Mutations in a nanobody against a SpoVG family protein, question by question

The target is a SpoVG family protein, possibly one domain of it: MSIECIKFQSVNKGTFIGYADFYIPKTGLEIYGCQLFQKDGKRWINMPAREYAGEQGEKKYAPHLRYRDPAHKELFNEYALKAIDKKCAELASQSATKPPMEEVPF
The binder is a nanobody, numbered sequentially along its chain, and its starting design is: QVQLVESGGGLVQAGGSLRLSCAASGITVSDNILAWYRQDPGKQRALVARIFTAGVTNYDDSVKGRFTISRDNAKNTVHLQMNSLKPEDTAVYYCNAFDYSRATAYWGQGTQVTVSS

The two are predicted to dock like this:
């Protein structure tokens, strides 16, 4: 399975690192607003969800998307995390794209 | 205020070894992407080695098997062990970090490595 990260946007609120948008070429599907979490060196992706209030006013979330098979969810998480890392590594590399200023023009 | 400070560069004979160190502040090395780049005169900085949060590493083909990137989470440092050095490894080496919490990259000031024949 191939997954591309279209966009990564940092939030940095506790364990919630940011939002990521994905493109899955095999299906043609784009998924917006997935959430990246990190705690104790472990990372995971949650599907886009709407927030609602529980009976005692606590925050709860209903996902808009889910995989029926847990094994497919694990595979998606594996490839989605790799896609985010690739996107962020590309952003890091782009910061190295200053014009060749030491190159003598000629 | 993220700061990366390289050290450990210098002059070494071909076949020798150097160990570069990058001390990070304002960013946690275990939570972010850390890398070493090199810059030749008049060229863009080129990736040498990268380490991801999960510990996965990438290397440029020219250094694979000779260089090892690693990190020390307790000291918040990243290292590049450079073995079997060749004159073509001569360059300024930069520490680079991508900070997920700010979605941006930071650079050190660079350290010169010179390999003589």
Every structure here is a computed model, and every effect on binding is a computed interface score; nothing was measured in an experiment.

1. What happens when S30, in the nanobody's CDR1, becomes arginine (S30R)? In the starting design, the short polar side chain of S30 has no steady contact with the target. The mutation puts a long, positively charged side chain in its place. Result: S30R is predicted to be beneficial, and it becomes the running best. R30 now lies against D40 and G41 of the target. A likely reason is that its length lets it reach this loop, where its positive charge suits the negative charge of D40.

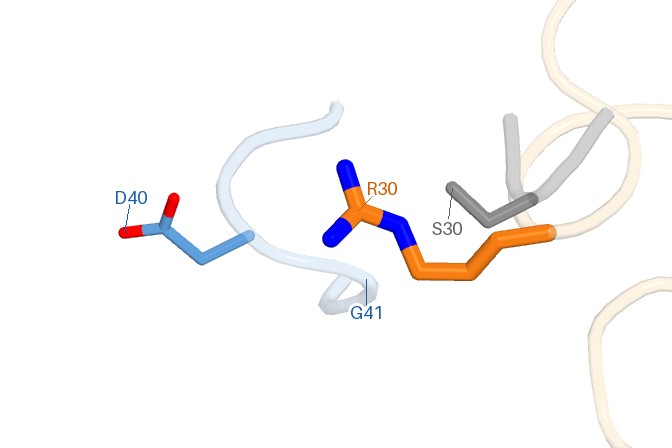
Close-up of S30R, with the old side chain in gray, the new one in orange and target residues D40 and G41 in blue. Only one of the repeated predictions is pictured each time, with dashes for its possible hydrogen bonds; the text follows the consensus of the predictions, so the two can differ.

2. How does the neighbouring CDR1 position respond to D31E? In the running best, which carries S30R, D31 packs against Q38 of the target and also hydrogen-bonds to it through its own backbone. Glutamate keeps the negative charge but is one carbon longer. Result: The mutant scores below the running best, which stays as it was. E31 still packs against Q38, but the backbone hydrogen bond is gone, and the binder's R30 loses its contact with D40. The extra length probably fits less well here, since the charge itself is unchanged.

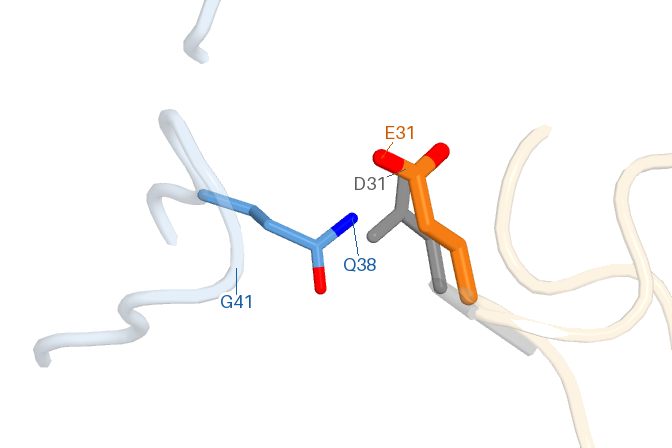
Close-up of D31E, with target residues Q38 and G41 drawn.

3. What if position 30 holds a proline instead of an arginine (R30P)? R30 rests on the target's D40 and G41 in the running best. Proline is compact, uncharged and rigid. Result: The mutation is predicted to be strongly deleterious, and R30 is kept. P30 has no steady contact with the target. The simplest inference is that proline offers neither the reach nor the positive charge that arginine brings to D40.

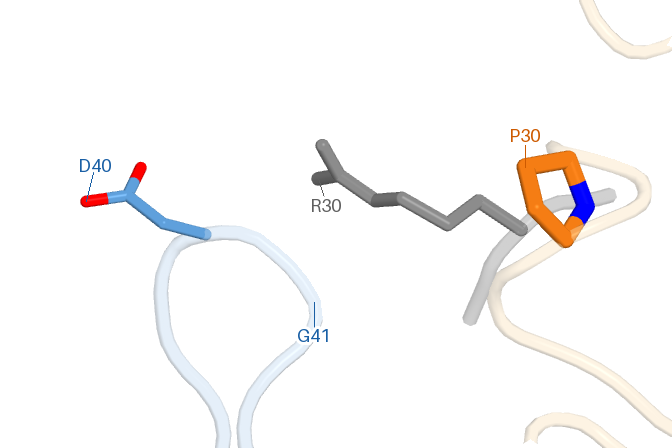
Close-up of R30P, with target residues D40 and G41 drawn.

4. What does a negative charge do in CDR2, at A54D? The small, nonpolar A54 makes no steady contact with the target. Aspartate adds a carboxylate to the loop. Result: The mutant is expected to be a stronger binder than the running best and replaces it, so S30R and A54D are now carried together. The contacts don't explain the gain. D54 sits near D85 of the target, and two negative charges close together would normally count against a design.

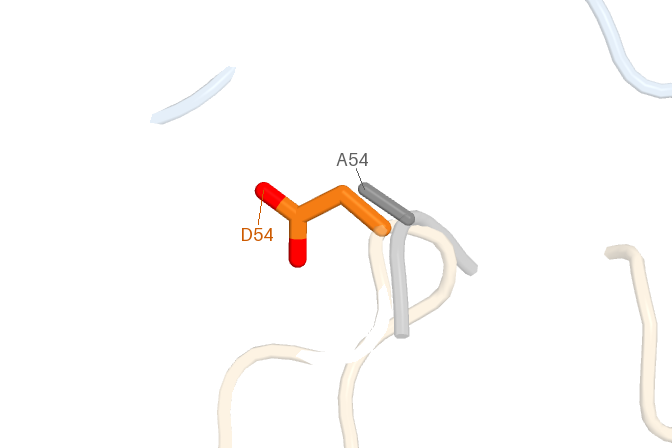
Close-up of A54D, where no target residue is close enough to be drawn.

5. Does a longer polar side chain in CDR3 matter at T104Q? T104 has no steady contact with the target in the running best. Glutamine is larger, uncharged and able to hydrogen-bond. Result: The mutation is predicted to be neutral, and the running best is left unchanged. Q104 finds no steady contact either. That fits a position that takes little direct part in the interface, at least for these two polar residues.

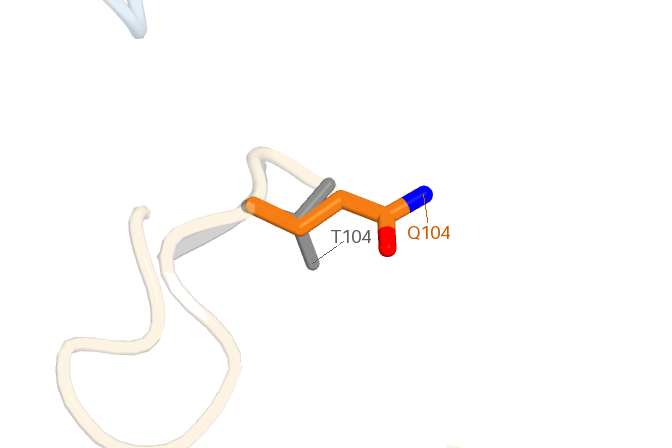
Close-up of T104Q, where no target residue is close enough to be drawn.

6. How does R30P fare when D54 is also present? This is the same mutation as in mutant 3, now made in a running best that carries both S30R and A54D. R30 again packs against the target's D40 and G41 before the change. Result: R30P scores below the running best, which keeps its arginine. P30 once more lacks a steady contact. The binder's D31 gains a hydrogen bond to Q38, but this evidently does not make up the difference. As before, the lost length and positive charge are the likely cause.

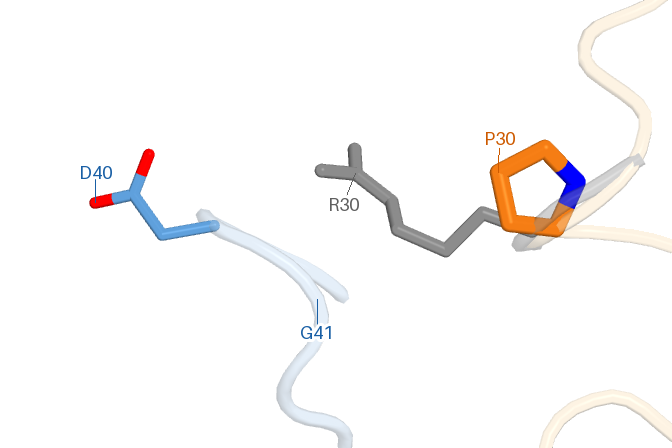
Close-up of R30P in the design that also carries D54, with target residues D40 and G41 drawn.

7. What follows from shortening a CDR2 side chain with R50S? R50 packs against A89 of the target and hydrogen-bonds to S93. Serine is still polar, but it is much smaller and has no charge. Result: The mutant is expected to be a much weaker binder, and R50 stays. S50 makes no steady contact with the target, and the hydrogen bond from the binder's Y37 to S93 disappears as well. Serine is probably too small to fill the space that arginine occupied.

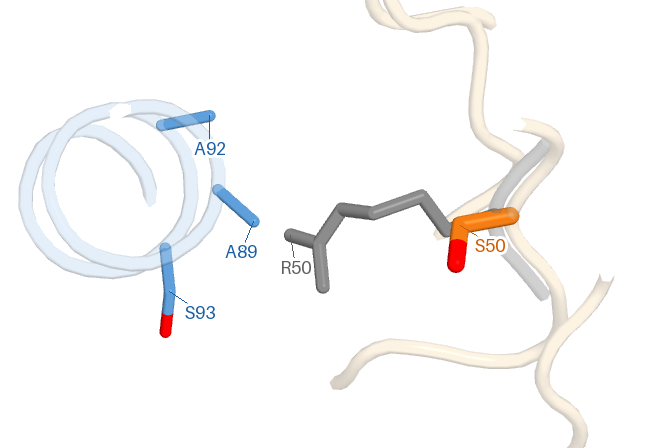
Close-up of R50S, with target residues A89, A92 and S93 drawn.

8. What if D31 loses its charge but keeps almost the same size, as in D31N? In the current running best, D31 packs against Q38 of the target. Asparagine swaps the carboxylate for a neutral amide. Result: This mutation is predicted to be deleterious, so the aspartate remains. N31 keeps the packing and even gains a hydrogen bond to Q38. Meanwhile, the binder's R30 loses its contacts with both D40 and G41. That loss next door may outweigh the new bond.

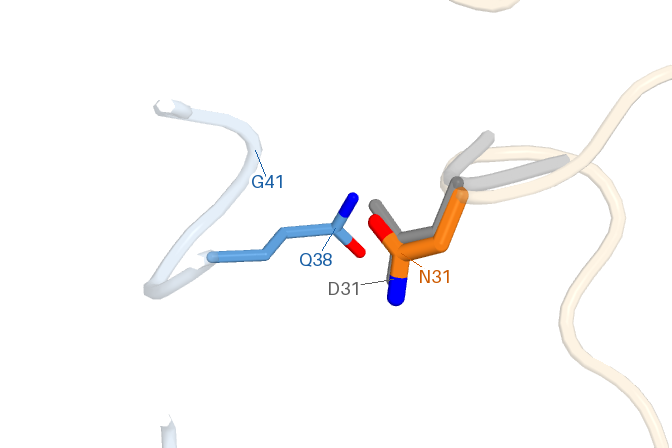
Close-up of D31N, with target residues Q38 and G41 drawn.

9. How much does one methyl group count in CDR3, at A105G? A105 packs against A92 of the target. Glycine removes the side chain altogether and lets the backbone flex more. Result: The mutant scores far below the running best, which is retained. The modelled pose shifts. G105 makes a backbone hydrogen bond to S95, Y37 packs against S93, and N96 of the binder both packs against A92 and hydrogen-bonds to its backbone. At the other end, R30 loses D40 and G41, and D31 loses Q38. Glycine's missing methyl and added flexibility may have let the binder move.

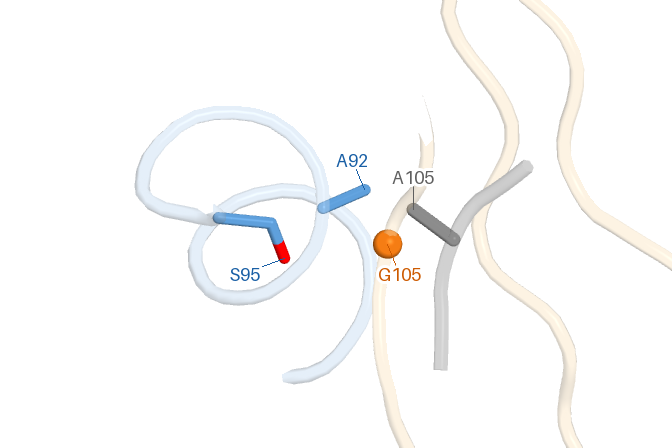
Close-up of A105G, with target residues A92 and S95 drawn.

10. Does D31E behave differently with D54 in place? The mutation is the one from mutant 2, now set in the running best with S30R and A54D. Here D31 packs against the target's Q38. Result: D31E is expected to be a weaker binder, and D31 is kept again. E31 packs against Q38 and also hydrogen-bonds to it, yet R30 loses its packing on D40. As in the earlier test, the longer side chain is the likely culprit, because the charge has not changed.

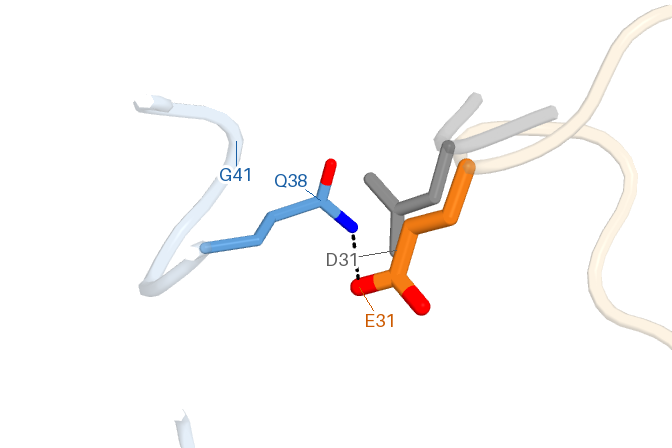
Close-up of D31E in the design that also carries D54, with target residues Q38 and G41 drawn.

11. Can a smaller, more polar ring stand in for phenylalanine in CDR2, at F52H? F52 packs against D85 and A89 of the target. Histidine is aromatic too, but less greasy. Result: The mutant scores level with the running best, so nothing is carried forward. H52 keeps D85 and gives up A89. Around it, D31 gains a side-chain hydrogen bond to Q38 and a backbone one to R43, and I33 packs against D85. R30 loses D40, R50 loses its hydrogen bond to S93, and T53 loses its bond to R43. These gains and losses may roughly cancel.

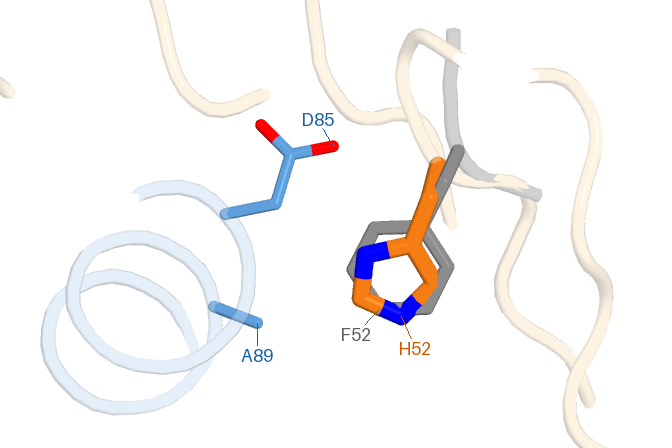
Close-up of F52H, with target residues D85 and A89 drawn.

12. What does proline do one step along the same loop, at T53P? T53 hydrogen-bonds to R43 of the target. Proline gives up the hydroxyl group for a rigid, nonpolar ring. Result: T53P is predicted to be beneficial and joins S30R and A54D in the running best. P53 packs against R43 instead of bonding to it. Elsewhere, the binder's D54 forms a salt bridge with K82, Y100 packs against I84, and the backbones of R45 and the target's A96 hydrogen-bond. Proline's rigidity may help to steady the loop, though the model cannot prove it.

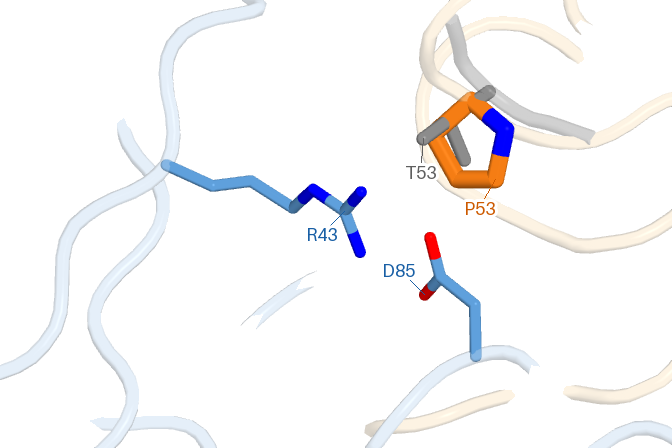
Close-up of T53P, with target residues R43 and D85 drawn.

13. Is there room for an aromatic ring in CDR1, at I33F? I33 packs against C88 and A89 of the target. Phenylalanine is also nonpolar, but bulkier and flat. Result: The mutation is predicted to be deleterious, and isoleucine stays. F33 keeps both contacts and adds A92, while D31 gains a backbone hydrogen bond to Q38 and a side-chain one to the backbone of G41. Against that, R45 loses its backbone bond with A96, R50 its hydrogen bond to S93, and Y100 its packing on I84. The extra bulk probably disturbs these neighbours.

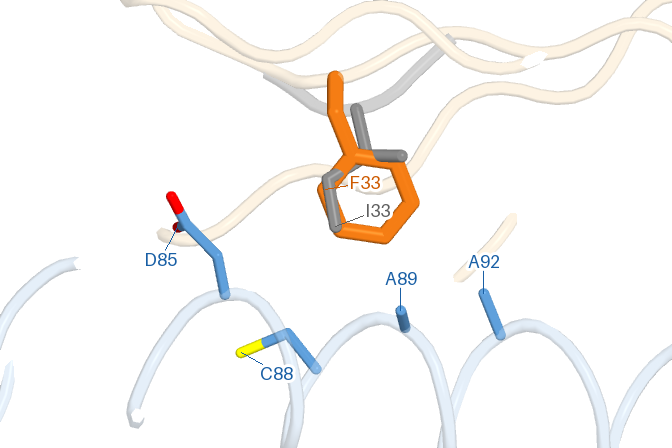
Close-up of I33F, with target residues D85, C88, A89 and A92 drawn.

14. What remains if the ring at position 53 is cut back to a methyl group, as in P53A? In the running best, P53 packs against the target's R43. Alanine is nonpolar as well, but smaller and less rigid. Result: The mutant falls below the running best, which keeps its proline. A53 has only marginal contact with R43, and S101 of the binder no longer packs against I17. Alanine's smaller surface is a reasonable explanation.

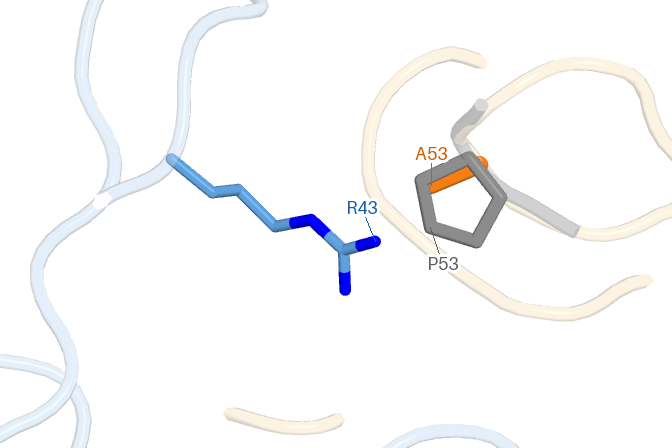
Close-up of P53A, with target residue R43 drawn.

15. Can histidine replace arginine in CDR2, at R50H? R50 packs against A89 of the target and hydrogen-bonds to S93. Histidine is shorter, but it has a polar ring and is far larger than serine. Result: R50H is predicted to be neutral, and the running best does not change. The contacts alone would suggest something worse: H50 only grazes A89, the hydrogen bonds to S93 from positions 50 and 37 are both lost, and so are R45's backbone bond with A96 and S101's packing on I17. Histidine's size may compensate in part, but the contacts leave this result largely unexplained.

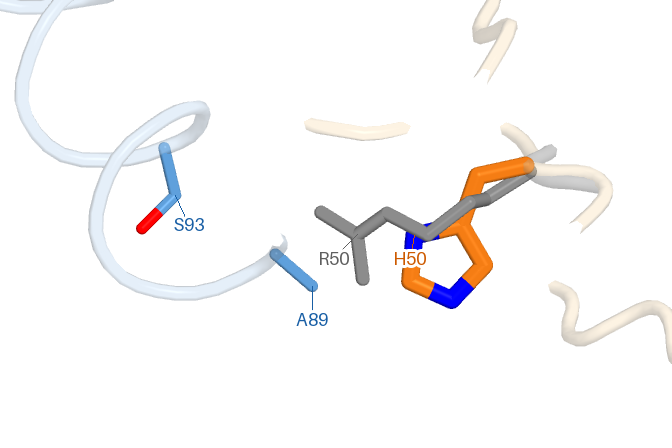
Close-up of R50H, with target residues A89 and S93 drawn.

16. How does a positive charge fare in the middle of CDR3, at Y100R? Y100 packs against I84 and C88 of the target and hydrogen-bonds to D85. Arginine could in principle pair with D85, but it has no aromatic ring. Result: The mutant is expected to be a far weaker binder, and tyrosine is kept. The model settles on no reliable arrangement, so new contacts cannot be read. Losing the ring beside I84 and C88 probably costs more than the charge could return.

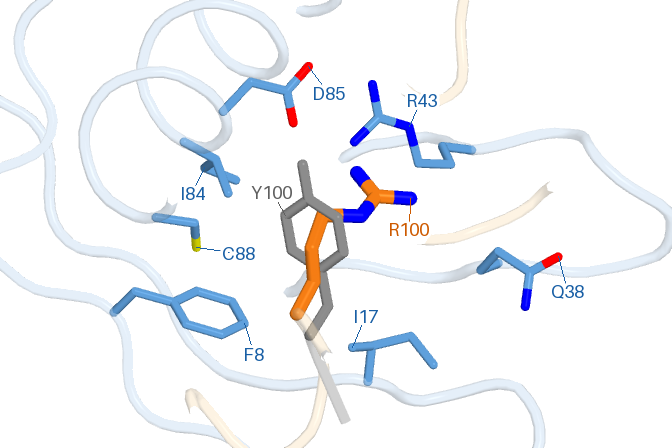
Close-up of Y100R, with the mutant laid onto the earlier design's pose and target residues F8, I17, Q38, R43, I84, D85 and C88 drawn.

17. Will another greasy side chain do in CDR3, at F98I? F98 packs against C88, L91 and A92 of the target. Isoleucine is just as nonpolar, but smaller and not aromatic. Result: The mutation is predicted to be strongly deleterious, and F98 remains. Here too the model gives no trustworthy pose, so no replacement contacts can be described. Isoleucine probably fills too little of the space that the phenylalanine ring takes up.

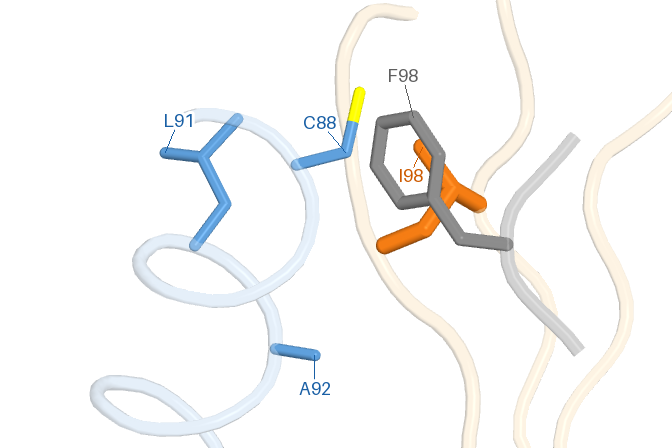
Close-up of F98I, with target residues C88, L91 and A92 drawn.

The overall best is therefore mutant 12, which carries S30R, T53P and A54D and is predicted to bind far better than the starting design: QVQLVESGGGLVQAGGSLRLSCAASGITVRDNILAWYRQDPGKQRALVARIFPDGVTNYDDSVKGRFTISRDNAKNTVHLQMNSLKPEDTAVYYCNAFDYSRATAYWGQGTQVTVSS

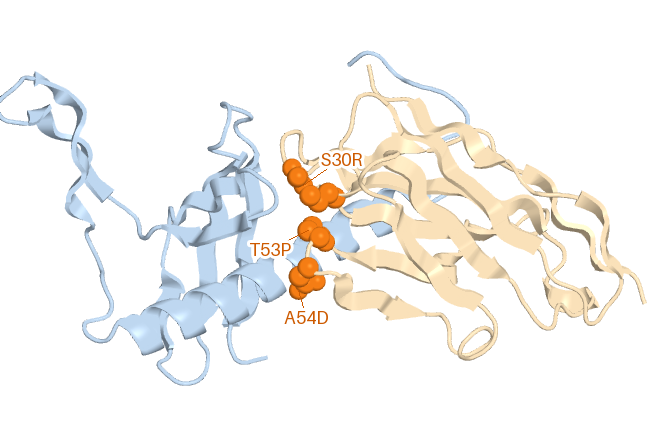
The whole final complex, with the target in pale blue, the binder in pale orange and the side chains that differ from the start as orange spheres.

What does this target want from a binder? The predictions favor a greasy, aromatic centre in CDR3, set against the helix residues I84, C88, L91 and A92. F98 and Y100 carry it, and neither isoleucine at 98 nor arginine at 100 is an adequate substitute. Nearby, I33 is preferred to the bulkier phenylalanine, and A105 to glycine.

At the edge, position 30 wants a long, positively charged side chain near D40; proline fails there twice. Position 31 wants aspartate beside Q38, since both glutamate and asparagine score worse even when they hydrogen-bond to it. In CDR2, position 53 favors proline against R43 over threonine or alanine. Aspartate at 54 is favored over alanine, and its salt bridge with K82 appears only in the model that also has P53. Position 50 needs some bulk: arginine and histidine score alike, while serine does not hold up.

Some positions are more forgiving. Histidine matches phenylalanine at 52, and glutamine matches threonine at 104. Y37, R45, S101 and W107 also touch the target, but they were never mutated, so their importance is untested. The things to avoid are small side chains at 50, lost aromatic rings at 98 and 100, and changes in CDR1 that pull R30 away from D40.